Q: What surface does this nanobody cover on its target, the replicative helicase inhibitor G39P N-terminal domain-containing protein from Leucobacter?

Target: MKKSEVAKLLAIVSAFDHRRVAAEHVEAWAAVIGHLPFGDAEEAVRRHLQTSHEWLMPVHVVEGVAALRRERAWEPPVLTPEERQLCAAAGVPAEEFVERRDEPGWVDHLRGKWLGIEQ

Starting nanobody: QVQLVESGGGSVQAGGSLRLSCAASGYISDDFVYAWFRQAPGKGDERVAVIASSLGLRNYADSVKGRFTISQDNAKNTVYLQMNSLKPEDTALYYCASFGVDEDGDFTENWGQGTQVTVSS

Backbone model:
């Protein structure tokens, strides 16, 4: 990220915890977080400010970005072969199935629709 | 530079309400973060509320949670502090600040002159 983007992050932090920010703080933070994408770093700061009372340090940004990257690499739970067949037959995207499979009666409704179409 | 002008202060009885305004002008970015601070007689500055609209975040001092609400109107470049259920302890000079980066990409902070709030028993 650019040095001006590091300064933007420090402006957010300063507004929330009232810390003083000078040019040497921007340089020090850039040395630790400057290689990270700004969007990821911004989200890591946002999450920290929502979830923690800890004084935000550059390491929290590094750790927060690592957590975001792990979340992106996460895949939906593997569907069983039966669940894949049901989605394909009913024309339901796997993402929708994962969101709705715990709704009472929804899966049973899909099975009825599948059997009705085939019969 | 950003210029900040507060208004809406005054005297009110305990339990009353006031709404403070902070009008921003000059160089303004949608990434700017705004805060309200107050200084009571004989006390240091207290951060009362903060709003970072670009992040969807607001935060409040414990002493004002549930009573005060910070908001922002981007069309008017104005930040508000709605103050309800006012107590004598809320008597202070209230002032707003902006935090962001200037046209050159350098960190900048700007402060208003303040508006007095007086809450009587």
């Amino acid at each position: 990220m650019k040095k001006s983007e590091v300064a933007k992050l420090l402006a957010i932090v300063s507004a929330f915890d009232h810390r003083r920010v000078a040019a040497e703080h921007v340089e020090a933070w850039a040395a630790v977080i400057g290689h990270l994408p700004f969007g990821d770093a911004e989200e890591a700061v946002r999450r920290h400010l929502q979830t923690s009372h800890e004084w935000l340090m550059p390491v929290h940004v590094v750790e927060g970005v690592a957590a975001l990257r792990r979340e992106r690499a996460w895949e939906p739970p593997v569907l069983t072969p039966e669940e894949r067949q049901l989605c394909a037959a009913a024309g339901v995207p796997a993402e929708e199935f994962v969101e709705r499979r715990d709704e009472p009666g929804w899966v049973d409704h899909l099975r009825g629709k599948w059997l009705g179409i085939e019969q | 530079q950003v210029q900040l002008v507060e208004s809406g202060g005054g005297s009110v009885q305990a339990g009353g309400s006031l709404r403070l305004s902070c009008a921003a002008s000059g160089y303004i970015s949608d990434d700017f973060v705004y805060a309200w601070f107050r200084q009571a007689p004989g006390k240091g500055d207290e951060r009362v509320a903060v709003i970072a609209s670009s992040l969807g975040l607001r935060n409040y001092a414990d002493s004002v949670k549930g009573r005060f609400t910070i908001s922002q109107d981007n069309a008017k470049n104005t930040v508000y502090l709605q103050m309800n259920s006012l107590k004598p302890e809320d008597t202070a000079l209230y002032y707003c600040a902006s935090f962001g980066v200037d046209e050159d990409g350098d960190f900048t902070e700007n402060w208003g002159q303040g508006t007095q709030v007086t809450v009587s028993s």

A: It covers a helical stretch from Ser4 to Asp17, the loop residues His18 and Val21, and another helical stretch from Glu42 to Gln50. All structures and binding effects here are computed, not measured. Numbering runs sequentially along each chain, without an antibody scheme. Each mutant is compared with the incumbent, the best design so far.

Q: The binder's Gly100, in CDR3, only grazes the target's Ala11. Is Gly100Glu worth pursuing?

A: No, it is predicted to bind far worse, with no reliable placement on the target. Perhaps the loop needs glycine's flexibility or has no room for a charged side chain.

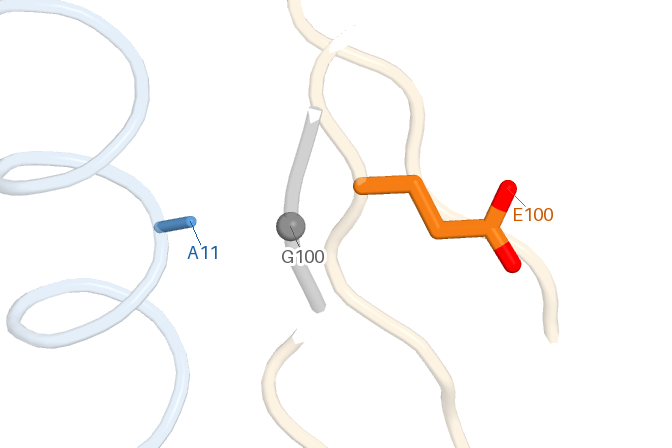
Gly100Glu beside Ala11, with the old side chain gray, the new one orange and target residues blue. Dashes in these pictures mark polar contacts in a single prediction; the description keeps to bonds found in a majority of the models.

Q: Val33, in CDR1, rests against the target's Ile12 and Ala15. Would Val33Tyr strengthen the grip?

A: Yes, predicted binding improves, and this becomes the incumbent. The tyrosine keeps Ile12 and trades Ala15 for Ala11. Its longer reach may suit this nonpolar helix face.

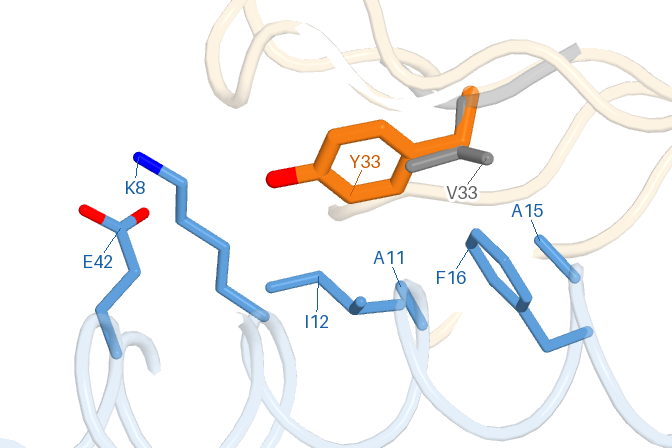
Val33Tyr with the target's Lys8, Ala11, Ile12, Ala15, Phe16 and Glu42.

Q: In CDR3, Phe99 covers the target's Ala11, Ser14 and Ala15, while Phe107 covers Leu10, Ala11, Ser14 and Val21. What does Phe99Leu/Phe107Arg do?

A: Decline, and a steep one in the prediction. No convincing complex forms. Losing two rings and bringing a charge to a mostly nonpolar patch could both hurt, but their effects cannot be separated.

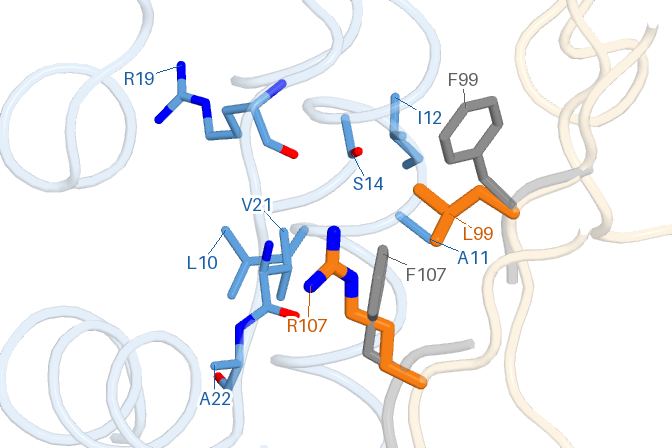
Phe99Leu/Phe107Arg overlaid on the incumbent's pose, near the target's Leu10, Ala11, Ser14 and Val21.

Q: Leu55, in CDR2, touches the target's Ile12, Glu42 and Arg46, and Val101, in CDR3, touches Ala7 and Lys8. Is Leu55His/Val101Gln worth taking further?

A: No, its computed binding is much weaker and its position uncertain. Both substitutions make a nonpolar contact more polar, and either could be responsible.

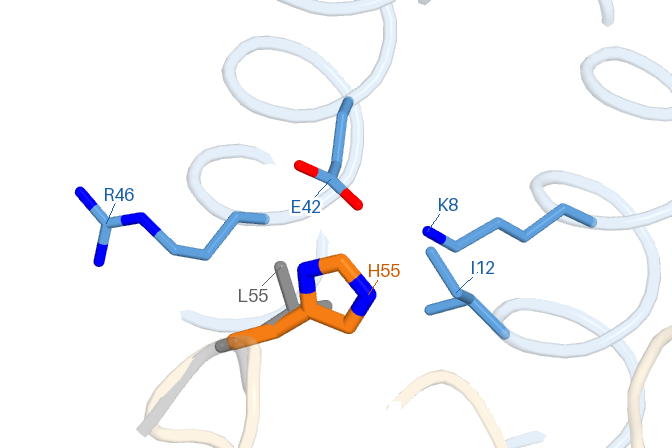
Leu55His overlaid on the incumbent's pose, with the target's Lys8, Ile12, Glu42 and Arg46.

Q: Would Phe107Trp alone tighten the hold on the target's Leu10, Ala11, Ser14 and Val21?

A: No, the modelled hold weakens sharply, leaving no dependable pose. Tryptophan is still aromatic, so the patch may simply fit phenylalanine's smaller ring better.

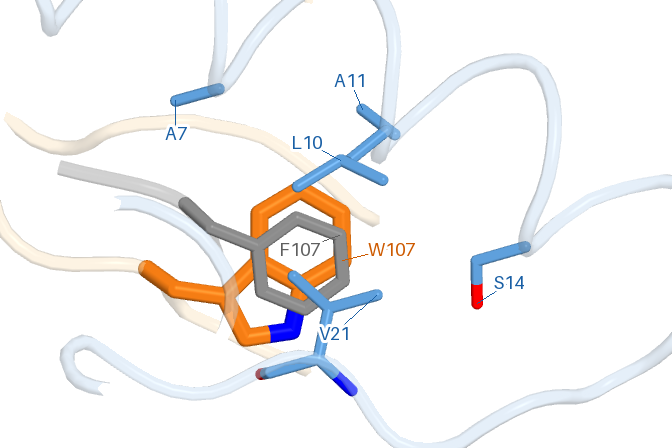
Phe107Trp with the target's Ala7, Leu10, Ala11, Ser14 and Val21.

Q: Asp31, in CDR1, forms a salt bridge with the target's Lys8. How would you sum up Asp31Ser?

A: A large predicted decline, without a settled binding mode. Serine is shorter and uncharged, so the lost charge pair is the likely cause.

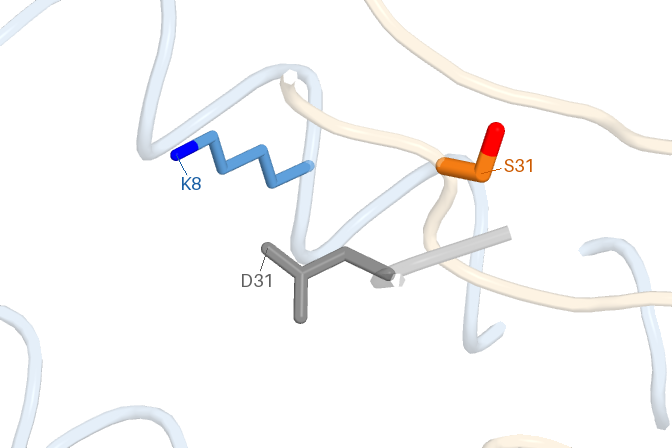
Asp31Ser beside the target's Lys8.

Q: The incumbent's Tyr33 lies on the target's Ala11 and Ile12. Does Tyr33Leu merit pursuing?

A: No, it is expected to bind far worse, and it finds no clear placement. Nonpolar character alone seems insufficient. Leucine's branched shape may fit poorly, though the contacts do not explain why the original valine is tolerated.

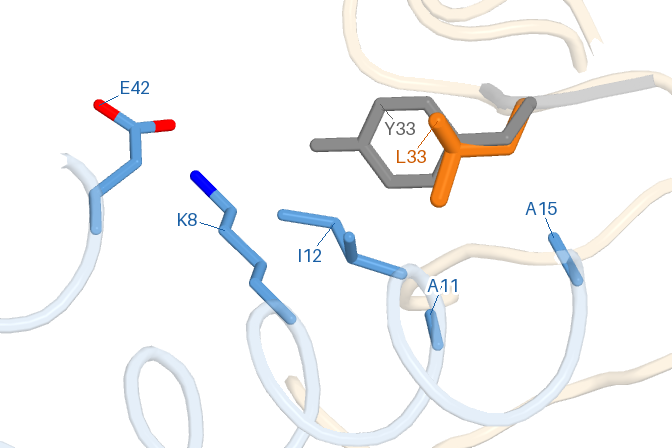
Tyr33Leu with the target's Lys8, Ala11, Ile12, Ala15 and Glu42.

Q: Leu57, in CDR2, nestles among the target's Phe16, Arg46, Leu49 and Gln50, and Gly100 just brushes Ala11. Would Leu57Phe/Gly100Ser improve the grip?

A: No, predicted binding drops heavily and the docking is unreliable. Both positions gain bulk, so crowding is plausible at either.

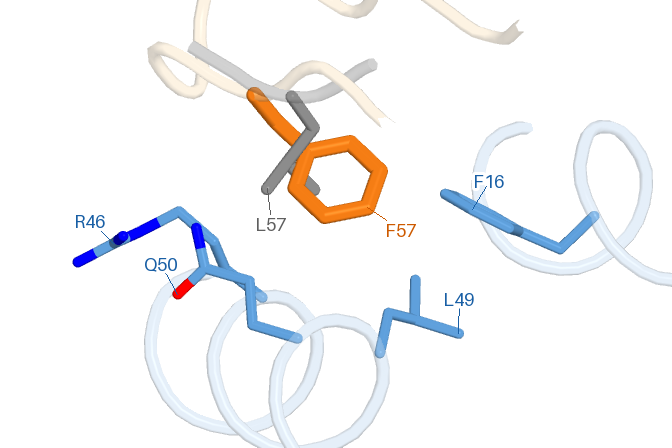
Leu57Phe with the target's Phe16, Arg46, Leu49 and Gln50.

Q: Asp31 pairs with the target's Lys8, and Asn59, in CDR2, leans on its Phe16. What is the verdict on Asp31Gly/Asn59Glu?

A: Decline, by a wide computed margin. Glu59 still meets Phe16 and Tyr33 picks up Lys8, but Gly31 hardly reaches that lysine and the salt bridge is gone. This agrees with Asp31Ser, although the new charge at 59 may also contribute.

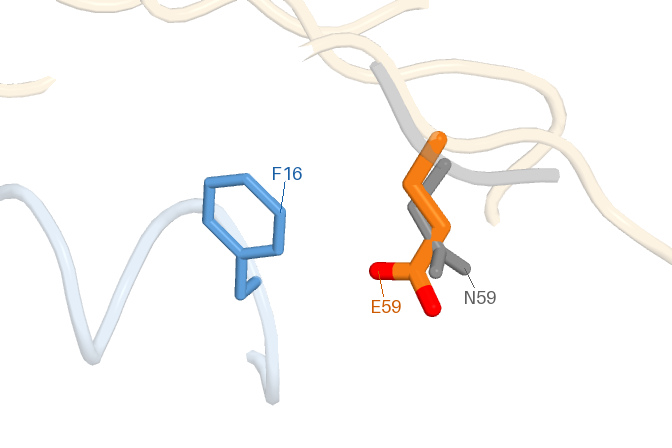
Asn59Glu beside the target's Phe16.

Q: Back to Leu55, on the target's Ile12, Glu42 and Arg46, and Val101, on its Ala7 and Lys8. Is Leu55Val/Val101Asn a mutant to pursue?

A: No, it is predicted to bind much more weakly, with no trustworthy pose. Valine may fall short of the surfaces leucine reaches, or asparagine may be too polar beside Ala7.

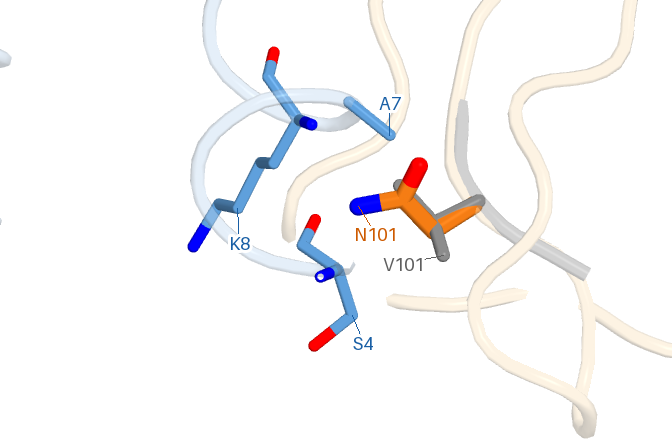
Val101Asn overlaid on the incumbent's pose, with the target's Ser4, Ala7 and Lys8.

Q: Would Leu57Phe by itself grip the target's Phe16, Arg46, Leu49 and Gln50 more firmly?

A: No, the computed grip is far weaker, and the binder has no well-defined position. The ring probably overfills a space that suits leucine. This substitution could account for the earlier double mutant's loss, so the effect of Gly100Ser remains unknown.

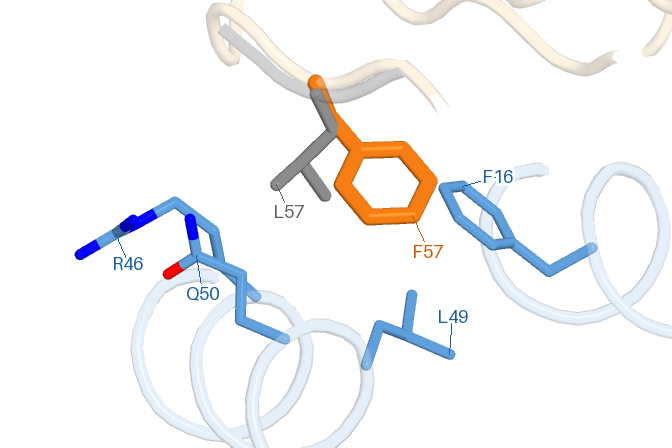
Leu57Phe overlaid on the incumbent's pose, among the target's Phe16, Arg46, Leu49 and Gln50.

Q: Briefly, what follows from Leu55Tyr, at the spot touching the target's Ile12, Glu42 and Arg46?

A: A severe decline in predicted binding, with no credible complex. Leucine's size may be what lets it sit between the two helical stretches. The histidine and valine mutants fit that idea, but each carries a second substitution.

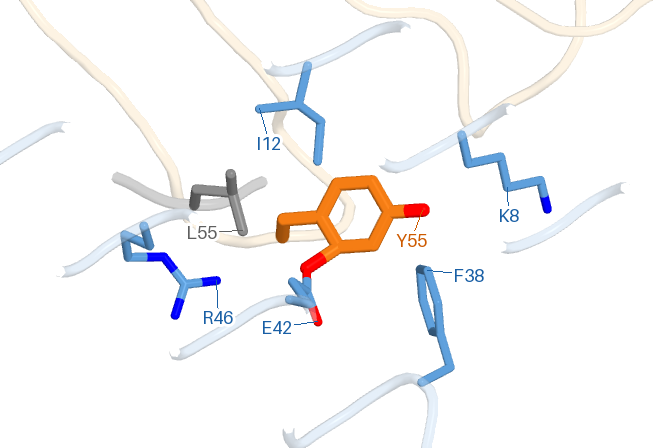
Leu55Tyr with the target's Lys8, Ile12, Phe38, Glu42 and Arg46.

Q: Phe99 spans the target's Ala11, Ser14 and Ala15. Is Phe99Val worth following up?

A: No, modelled binding is far poorer and the placement doubtful. Those small target residues leave a shallow surface that a ring can cover and valine probably cannot.

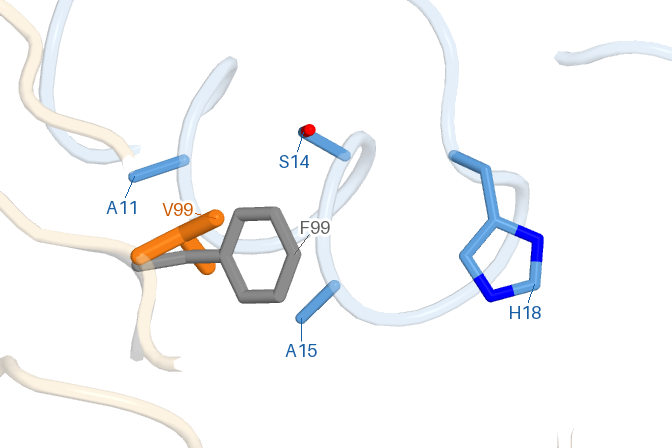
Phe99Val with the target's Ala11, Ser14, Ala15 and His18.

Q: Would Phe99Tyr strengthen binding to that same patch?

A: Yes, it is predicted to, and it becomes the incumbent, keeping Tyr33. The ring retains all three contacts, and the binder's Ala52 regains the contact with the target's Phe16 that it has in the starting design. Keeping the ring likely preserves the fit, but these contacts do not show what the hydroxyl adds.

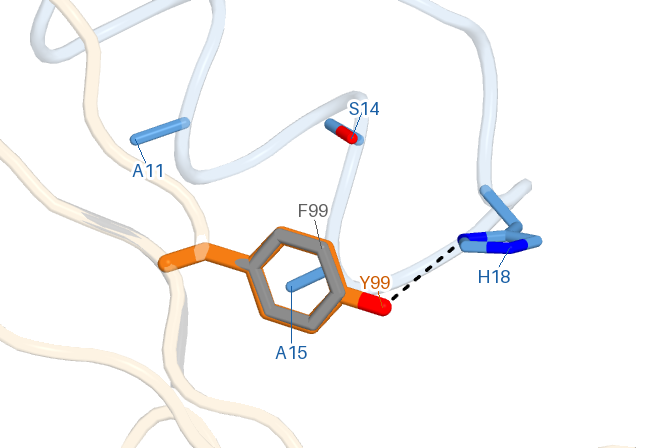
Phe99Tyr with the target's Ala11, Ser14, Ala15 and His18.

Q: Asn59 touches the target's Phe16, and Val101 its Ala7 and Lys8. What is the short answer for Asn59Val/Val101Gln?

A: Decline, a large one by prediction, with no firm pose. Every mutant with a polar residue at 101 fares badly, which suggests that valine suits Ala7 and the carbon chain of Lys8. However, that position never changes alone.

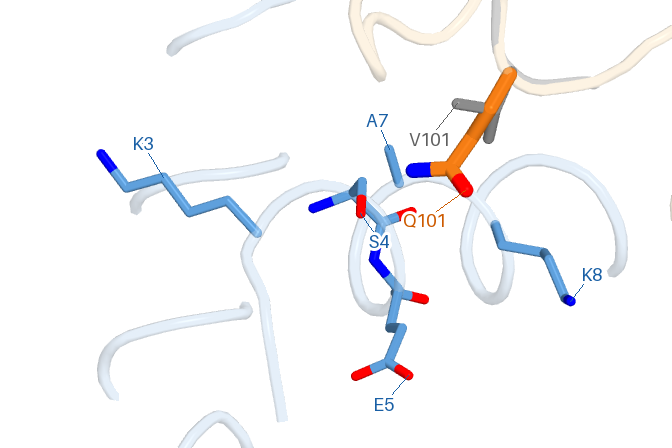
Val101Gln overlaid on the incumbent's pose, with the target's Lys3, Ser4, Glu5, Ala7 and Lys8.

Q: Tyr33 sits on the target's Ala11 and Ile12, and Asn59 on its Phe16. Is Tyr33Met/Asn59Gln worth pursuing?

A: Yes, it is predicted to bind better and becomes the incumbent. Met33 touches Ala11, Ile12 and Ala15, while Gln59 stays on Phe16. The binder's Phe107 loses its contact with Leu10. Methionine's long, unbranched chain may follow the helix in a way leucine cannot, and glutamine may reach Phe16 more easily, but neither can be credited alone.

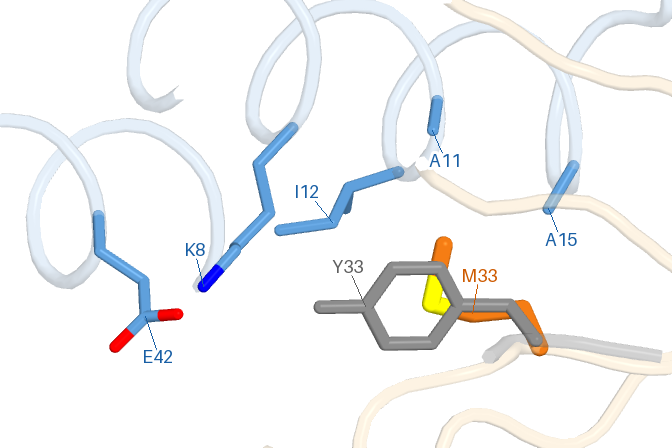
Tyr33Met with the target's Lys8, Ala11, Ile12, Ala15 and Glu42.

Q: Which design is best overall?

A: That last incumbent, which is Val33Met/Asn59Gln/Phe99Tyr relative to the start. Its predicted binding is far better than the starting design's, and its interface is modelled with confidence.

Final nanobody: QVQLVESGGGSVQAGGSLRLSCAASGYISDDFMYAWFRQAPGKGDERVAVIASSLGLRQYADSVKGRFTISQDNAKNTVYLQMNSLKPEDTALYYCASYGVDEDGDFTENWGQGTQVTVSS

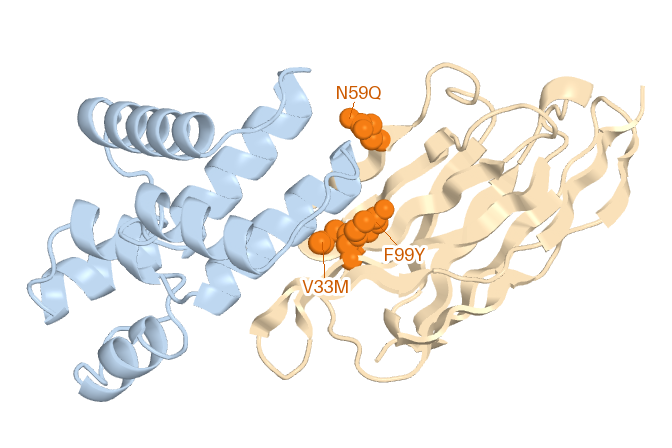
The final complex, with the target pale blue, the binder pale orange and the side chains that differ from the start as orange spheres.

Q: What does this target want from a binder?

A: The predictions favor closely fitted, mostly nonpolar cover over the target's Ala11, Ile12, Ala15 and Phe16, with an acidic partner for its Lys8, supplied by the binder's Asp31.

On the binder, they favor a long side chain at 33, either tyrosine or methionine, the latter seen only alongside Gln59. Position 99 does best with a ring, especially tyrosine, which in the final model also hydrogen bonds to the target's His18. Phenylalanine suits 107, and leucines suit 55 and 57, where the binder meets the helical stretch carrying Arg46. Gly100 is best kept, as is Val101 on less direct evidence.

The binder's Val50, Ala52 and Gln59 surround the target's Phe16. From the framework, Arg47 hydrogen bonds to the backbone of Ala15 and Phe16, while Phe37 and Trp111 touch His18. Of these binder positions only 59 is varied, so the importance of the rest is untested.

The predictions argue against removing the charge at 31, enlarging 55, 57 or 107 with bulkier rings, shrinking 99 to valine, placing leucine at 33 or putting glutamate at 100.